User: How does a small protein cover exposed, oily helical side chains while accommodating the charges around them? That is the problem at this site on riboflavin synthase from Aeropyrum pernix.

Target: MGKCVGVADTTFARVDMGSVAEEVLRRRLPGYRIVRHTVPGIKDLPGAAKRILSMGCEGVITLGWVGRREADKLSYLAASVGLIMVEVLTGKIVIDVTVHEDEAEAPEELAAIAVDRARKHAENLAALIREGPEALVKHAGMGLRQGYPDAGPIK

Starting minibinder: GITRKDVKEIVKVMLAEILEDEPKAARLRIKAFDMAEDIPVPFVLSLVKKGLVTKNKDGSFTLNFTKDQKAIVKDAFMSTYNALKDDPEFKKLD

Structure prediction before any mutation:
């Protein structure tokens, strides 16, 4: 088996972030096979990530969607722990991309957030695979959220 | 506000209450506590603001989960357990 990279997404997601991520990875990681697994919900993403990495893929991006219900947020709390455990136990890259429905009121804005986040994090995954663990060192201490602007650096 | 130390304590309480009587979860509880520092503080703060978690005056935390909410969280943790149960590094926990 040649080199591969994974995409794990859900049928619960209301935006096709998986296809967005695939487009980036295809462009940035030429010669890599893209392994895509779609699962019913966010609680199933750790298992999908584990299966993809067990096939020998070098990393995986997981693309989760969290509804507005309190139960959905609680399910993400548990799933987030699971994704971190998969990364630590395998020693391989897991990029957790999660979009919460309450991040925007307008559906068009929410879709734009989801597409942008998926694209940017797929770029991060590709950079980590191509350039190794030092790929994002230049951004250390800058207060980024998953590699992108957020709170900013503390001077 | 909610600190990173508070996040660890909330996860510890959650694991203790939700997985207490699940013998398969012992390894998960140990490792999940170690990893709680990576959970985003703003996400955990949202749970407190929604009243799902209460910070008590003595600094401890109370979970305000319904039976159905506990079942959902337990099912999610057990899904992770099932994904990891045969992994050699996971088996070394304990």
């Amino acid at each position: 088996m040649g080199k591969c990279v994974g995409v794990a997404d859900t049928t619960f997601a209301r935006v096709d972030m998986g296809s967005v991520a695939e487009e980036v990875l295809r462009r940035r990681l030429p010669g890599y096979r893209i392994v895509r697994h779609t699962v019913p919900g966010i609680k199933d993403l750790p298992g999908a990530a584990k299966r993809i990495l067990s096939m020998g893929c070098e990393g995986v991006i997981t693309l989760g969607w969290v509804g507005r219900r309190e139960a959905d947020k609680l399910s993400y709390l548990a799933a987030s722990v699971g994704l971190i455990m998969v990364e630590v136990l395998t020693g391989k890259i897991v990029i957790d991309v999660t979009v919460h429905e309450d991040e925007a009121e307008a559906p068009e804005e929410l879709a734009a957030i989801a597409v942008d986040r998926a694209r940017k994090h797929a770029e991060n995954l590709a950079a980590l695979i191509r350039e190794g663990p030092e790929a994002l060192v230049k951004h250390a201490g800058m207060g980024l959220r998953q590699g992108y602007p957020d709170a900013g650096p503390i001077k | 506000g909610i600190t990173r130390k508070d996040v660890k304590e909330i996860v510890k309480v959650m694991l203790a209450e939700i997985l207490e009587d699940e013998p398969k979860a012992a390894r998960l509880r140990i490792k999940a506590f170690d990893m709680a520092e990576d959970i985003p503080v703003p996400f955990v703060l949202s749970l407190v603001k929604k009243g799902l978690v209460t910070k008590n005056k003595d600094g401890s935390f109370t979970l305000n989960f319904t039976k159905d909410q506990k079942a959902i969280v337990k099912d999610a943790f057990m899904s992770t357990y099932n994904a990891l149960k045969d992994d050699p590094e996971f088996k070394k926990l304990d």

Model: It has to match a patch of leucine, valine, isoleucine and methionine bordered by lysines and glutamates. All structures and outcomes here are computed, with none measured experimentally.

User: The start is our working design. What about Leu52→Ala + Val73→Glu? Both residues touch target Leu74, and Leu52, in a loop, also meets target Glu70.

Model: The pair is predicted to be harmful, with no reliable placement. Shrinking one hydrophobic side chain and charging another probably leaves Leu74 poorly covered.

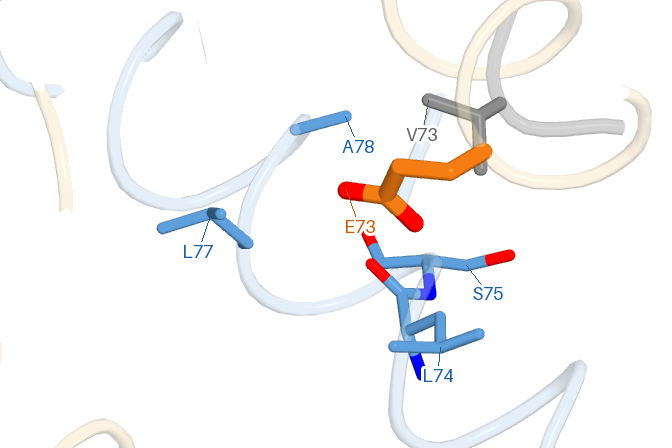
Val73→Glu beside target Leu74 and Ala78, with the old side chain gray, the new orange and target residues blue. Dashes in these pictures mark polar contacts in a single prediction; the text goes by what most predictions agree on, which may be fewer bonds.

User: And Asp34→Ala + Leu52→Lys? Asp34, in helix 2, has no steady target contact.

Model: The prediction is essentially unchanged. Ala34 stays off the interface, and Lys52 touches target Glu70 but not Leu74, suggesting that the binder's leucine is dispensable.

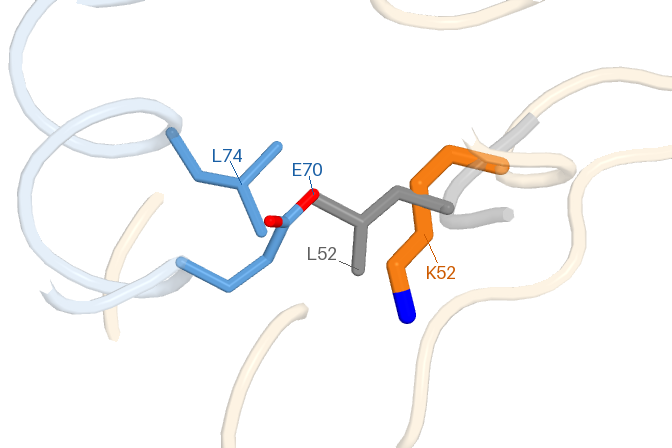
Leu52→Lys with target Glu70 and Leu74.

User: What of Phe43→Ile + Ser79→Asp? Phe43, in helix 3, lies against target Lys73, Tyr76, Leu77 and His100, while Ser79 grazes target Lys43 and Asp44.

Model: This comes out behind in the prediction, its geometry uncertain. The altered shape at 43 or an acid near target Asp44 could be responsible.

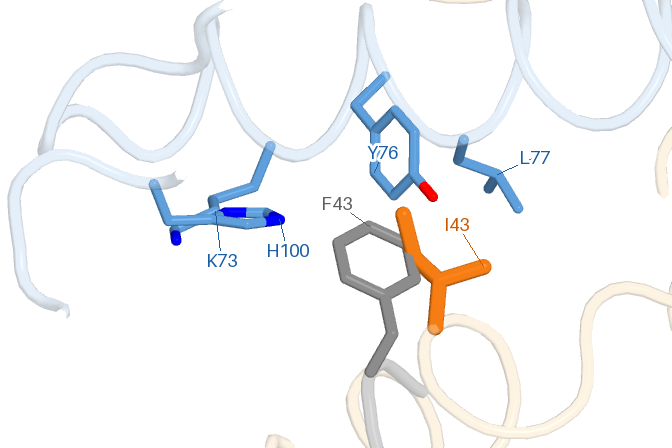
Phe43→Ile among target Lys73, Tyr76, Leu77 and His100.

User: And Phe43→Leu + Thr80→Tyr, changing that same ring and a helix 4 threonine resting on target Gly82?

Model: The predicted effect is negative, and the new contacts are unresolved. Glycine lets a helix approach closely, so tyrosine may not fit, though neither mutation is isolated.

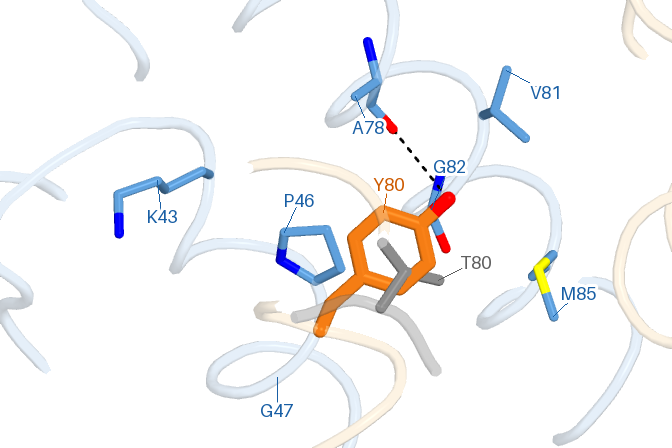
Thr80→Tyr near target Val81, Gly82 and Met85.

User: What does Ala83→Arg do? This helix 4 alanine just reaches target Gly47 and Lys50.

Model: The modelled interaction gets weaker, without a dependable arrangement. Arginine may crowd the surface or repel the target's lysine.

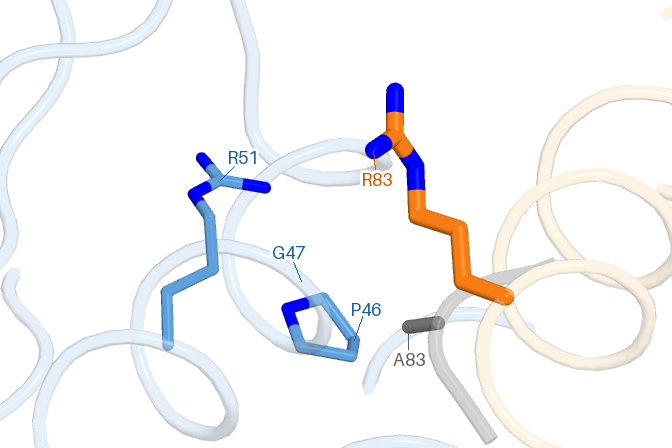
Ala83→Arg overlaid on the working design's pose, near target Pro46, Gly47 and Arg51.

User: How about Phe90→Ile, where helix 5 covers target Met85 and Leu89?

Model: It is predicted to be harmful. No trustworthy structure emerges, but a shorter, branched side chain plausibly lacks the ring's reach.

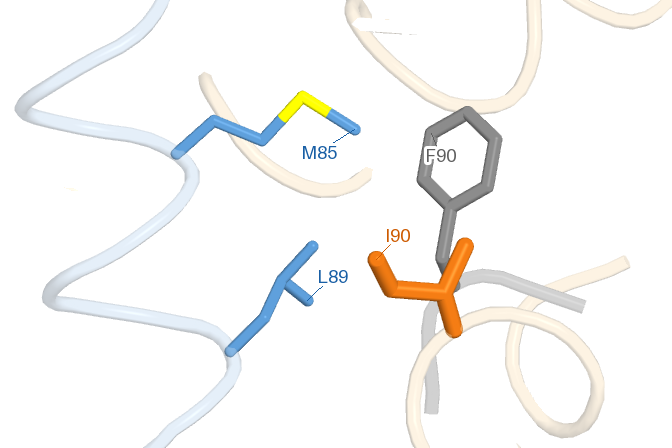
Phe90→Ile with target Met85 and Leu89.

User: And Leu84→Phe + Glu89→Ile? Leu84, in helix 4, contacts target Lys50, Met85 and Leu89; Glu89, in helix 5, brushes that same leucine.

Model: The pair falls behind in the prediction and has no clear placement. Phenylalanine may overfill the leucine's space, although losing the glutamate could also matter.

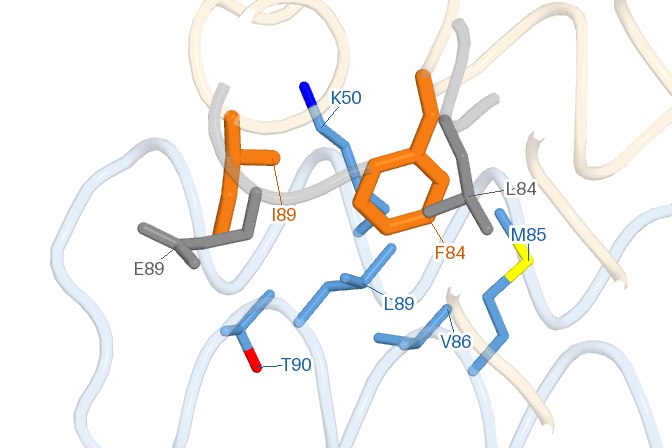
Leu84→Phe + Glu89→Ile near target Lys50, Met85 and Leu89.

User: What about Met35→Gln + Phe77→Asn? Met35, in helix 2, touches target Ile84, Met85 and Val88; Phe77, in helix 4, covers target Ala78 and Val81.

Model: The predicted effect is negative, with the contacts in doubt. Amides are costly to bury without hydrogen-bond partners, so either may suit this oily surface poorly.

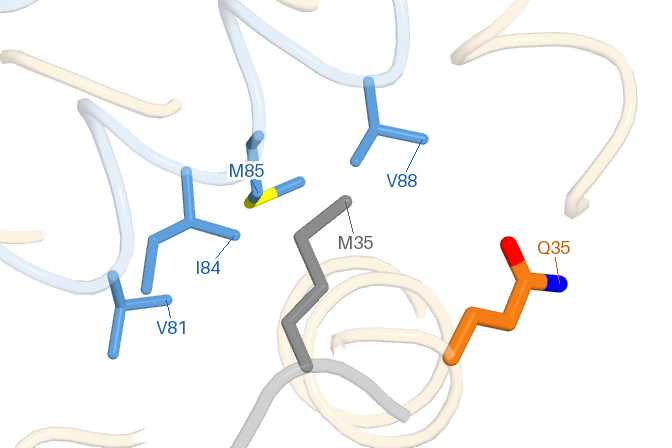
Met35→Gln overlaid on the working design's pose, beside target Ile84, Met85 and Val88.

User: And Lys31→Glu + Phe77→Tyr? Besides that ring, this changes a helix 2 lysine lying against target Met85.

Model: The modelled interaction weakens, and the binder's position is uncertain. A buried hydroxyl or the charge reversal might explain it; this trial cannot separate them.

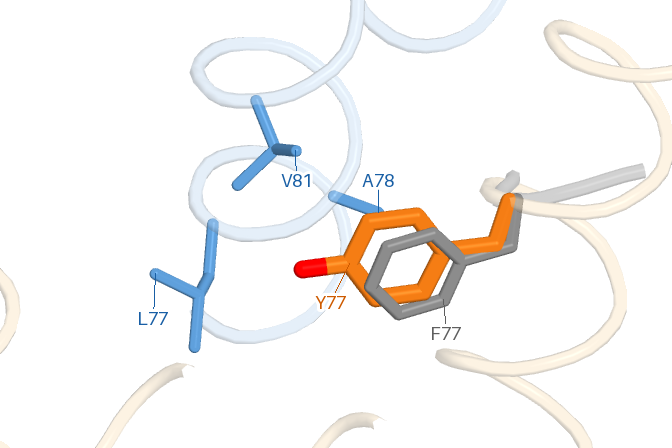
Phe77→Tyr with target Leu77, Ala78 and Val81.

User: What of Lys50→Leu + Ala83→Phe? Binder Lys50, in helix 3, touches target Lys73, while Ala83 skims target Gly47 and Lys50.

Model: Together they are predicted to be harmful, yielding no convincing complex. As with arginine, bulk at 83 may be the trouble, but the lysine's loss could contribute.

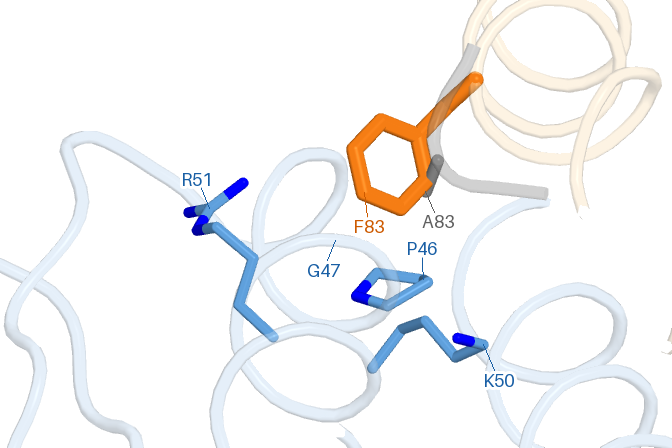
Ala83→Phe near target Pro46, Gly47, Lys50 and Arg51.

User: How does Asp38→Met fare? This loop aspartate leans on target Ile84.

Model: It is predicted to be harmless. Methionine keeps that contact, and its greater hydrophobicity apparently adds little.

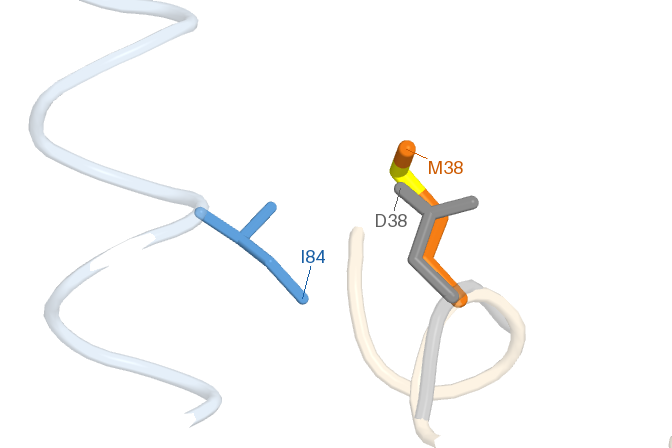
Asp38→Met beside target Ile84.

User: And Lys31→Arg, at the contact with target Met85?

Model: It comes out level in the prediction. Arginine only grazes target Met85 and Val88, suggesting a peripheral position. The working design remains the start.

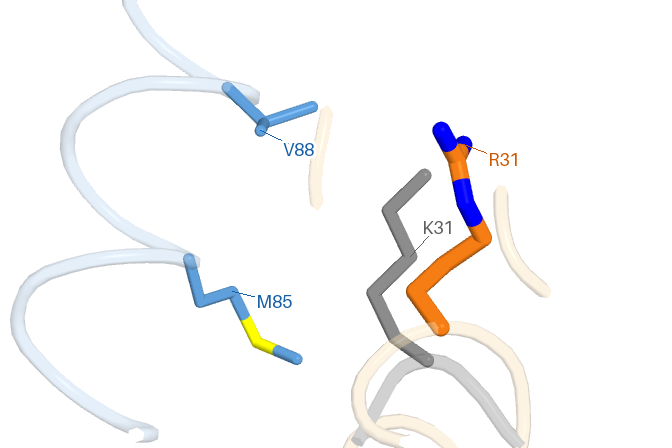
Lys31→Arg with target Met85 and Val88.

User: What about Phe43→Glu, replacing the ring against target Lys73, Tyr76, Leu77 and His100?

Model: It comes out far ahead in the prediction and becomes the working design. Glu43 retains contact with Tyr76 and Leu77. Elsewhere, binder Phe33 gains target Val81, binder Lys50 gains target Glu70, and binder Asp38 approaches the like-charged target Glu87. Binder Leu28 leaves target Met85, and binder Ile39 leaves target Leu77 and Val81.

Glutamate may suit an edge position, its methylenes packing while its charge stays in water. It forms no modelled salt bridge, so the wider rearrangement may supply part of the gain.

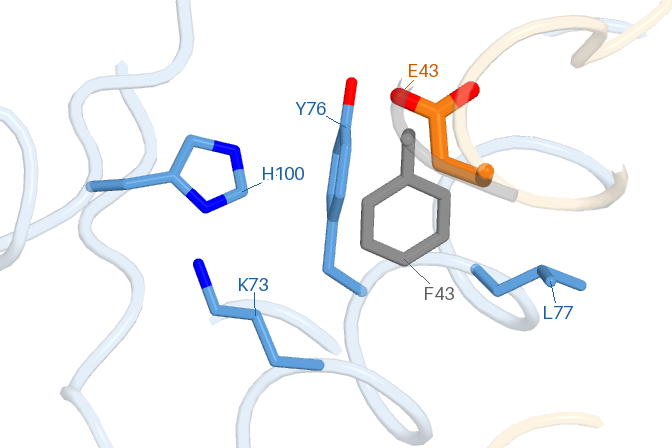
Phe43→Glu among target Lys73, Tyr76, Leu77 and His100.

User: From there, what does Glu43→Ile do against target Tyr76 and Leu77?

Model: The modelled interaction gets much weaker, so glutamate stays. Isoleucine touches both residues, but binder Asp38, Lys50 and Ile72 lose target Ile84, Glu70 and Ser75, respectively. Added packing by binder Phe33 and Phe77 does not compensate. Polarity at 43 may influence how the whole binder sits.

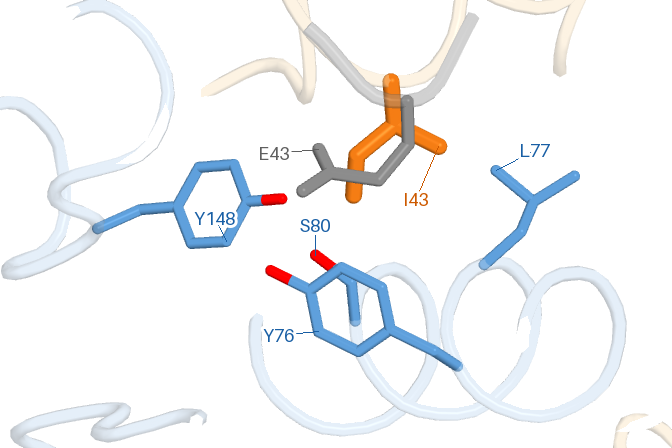
Glu43→Ile near target Tyr76, Leu77, Ser80 and Tyr148.

User: And Ala36→Glu + Asp38→Glu? In this loop, Ala36 lightly meets target Ile84 and Val88, and Asp38 touches Ile84 near target Glu87.

Model: The predicted effect is negative. Glu36 lies against Ile84 and Val88, while Glu38 loses Ile84 and stays near Glu87. Extra negative charge beside oily residues and another acid is probably unfavorable.

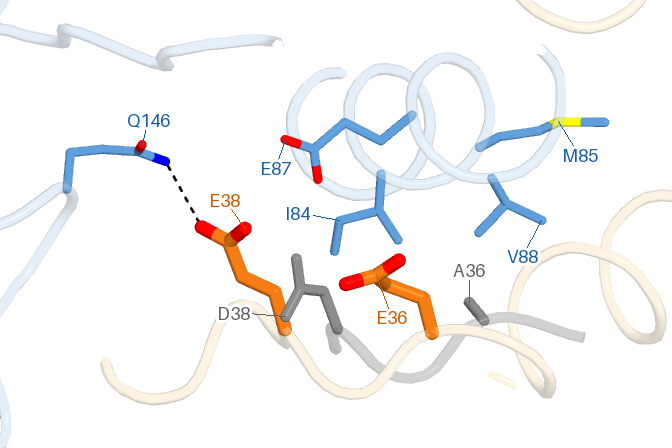
Ala36→Glu + Asp38→Glu with target Ile84, Glu87 and Val88.

User: What of Arg29→Met + Val73→Leu? Arg29, in helix 2, touches target Met85, and Val73, in helix 4, touches target Leu74.

Model: The pair is predicted to be helpful, and both join the working design. Each keeps its partner, while binder Ala32, Phe33 and Phe77 gain target Leu89, Ile84 and Val81, respectively. Better hydrophobic fit is a likely reason, though neither mutation can take the credit alone.

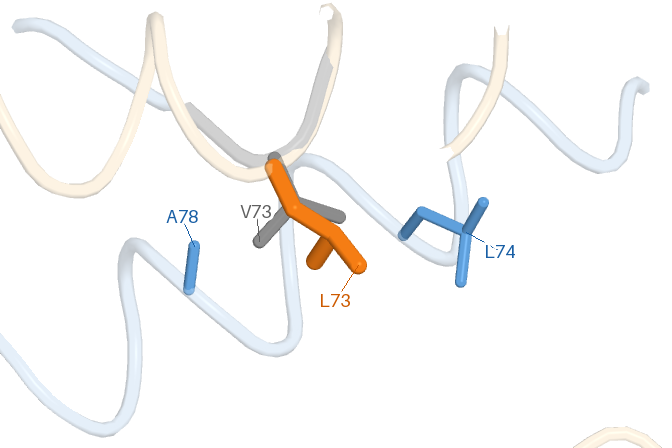
Val73→Leu beside target Leu74 and Ala78.

User: How about Phe33→Val, where helix 2 covers target Val81 and Ile84?

Model: The modelled interaction holds steady, and the mutation is not kept. Valine merely brushes target Val81 and Met85. Binder Ala32 and Asp38 lose contacts, but binder Met35 reaches target Leu89, and binder Ile39 and Pro40 reach target Ile84, perhaps compensating.

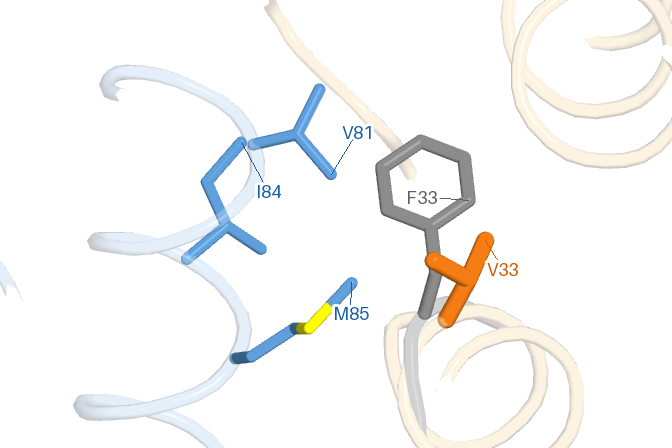
Phe33→Val with target Val81, Ile84 and Met85.

User: And Arg4→Lys + Asp75→Glu? Arg4, in helix 1, has no lasting target contact; Asp75, in helix 4, forms a salt bridge with target Lys43.

Model: This is predicted to be harmless and is not carried forward. Lys4 remains off the interface, and Glu75 touches Lys43 without the bridge, suggesting that the bridge contributes little.

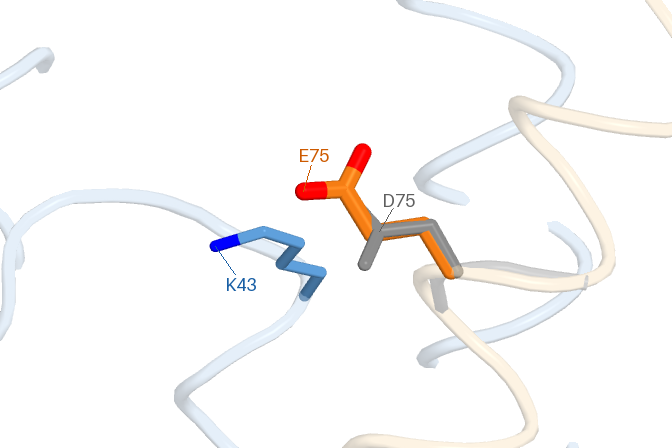
Asp75→Glu beside target Lys43.

User: Which design ranks highest, and what does this target want?

Model: The best carries Arg29→Met + Phe43→Glu + Val73→Leu and comes out far ahead of the start, with a confidently predicted interface.

Its sequence: GITRKDVKEIVKVMLAEILEDEPKAARLMIKAFDMAEDIPVPEVLSLVKKGLVTKNKDGSFTLNFTKDQKAILKDAFMSTYNALKDDPEFKKLD

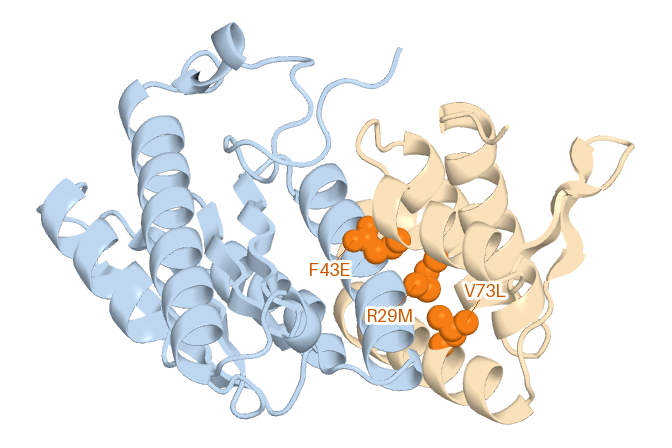
The whole final complex, target pale blue and binder pale orange, with side chains that differ from the start as orange spheres.

The predictions favor a hydrophobic center: binder Leu73 on target Leu74, binder Phe77 on target Ala78 and Val81, and binder Met29, Met35, Leu84 and Phe90 around target Met85, Val88 and Leu89. The clearest single-position preferences are glutamate over phenylalanine or isoleucine at 43, and phenylalanine over isoleucine at 90. At the rim, binder Lys50, Asp75 and Asp87 pair with target Glu70, Lys43 and Lys50, though the bridge from 75 appears optional.

They also favor keeping binder position 83 small. With less certainty, because the mutations come in pairs, they disfavor bulky rings at 80 and 84, more polar side chains at 35, 73 and 77, and added acid in the loop near target Glu87.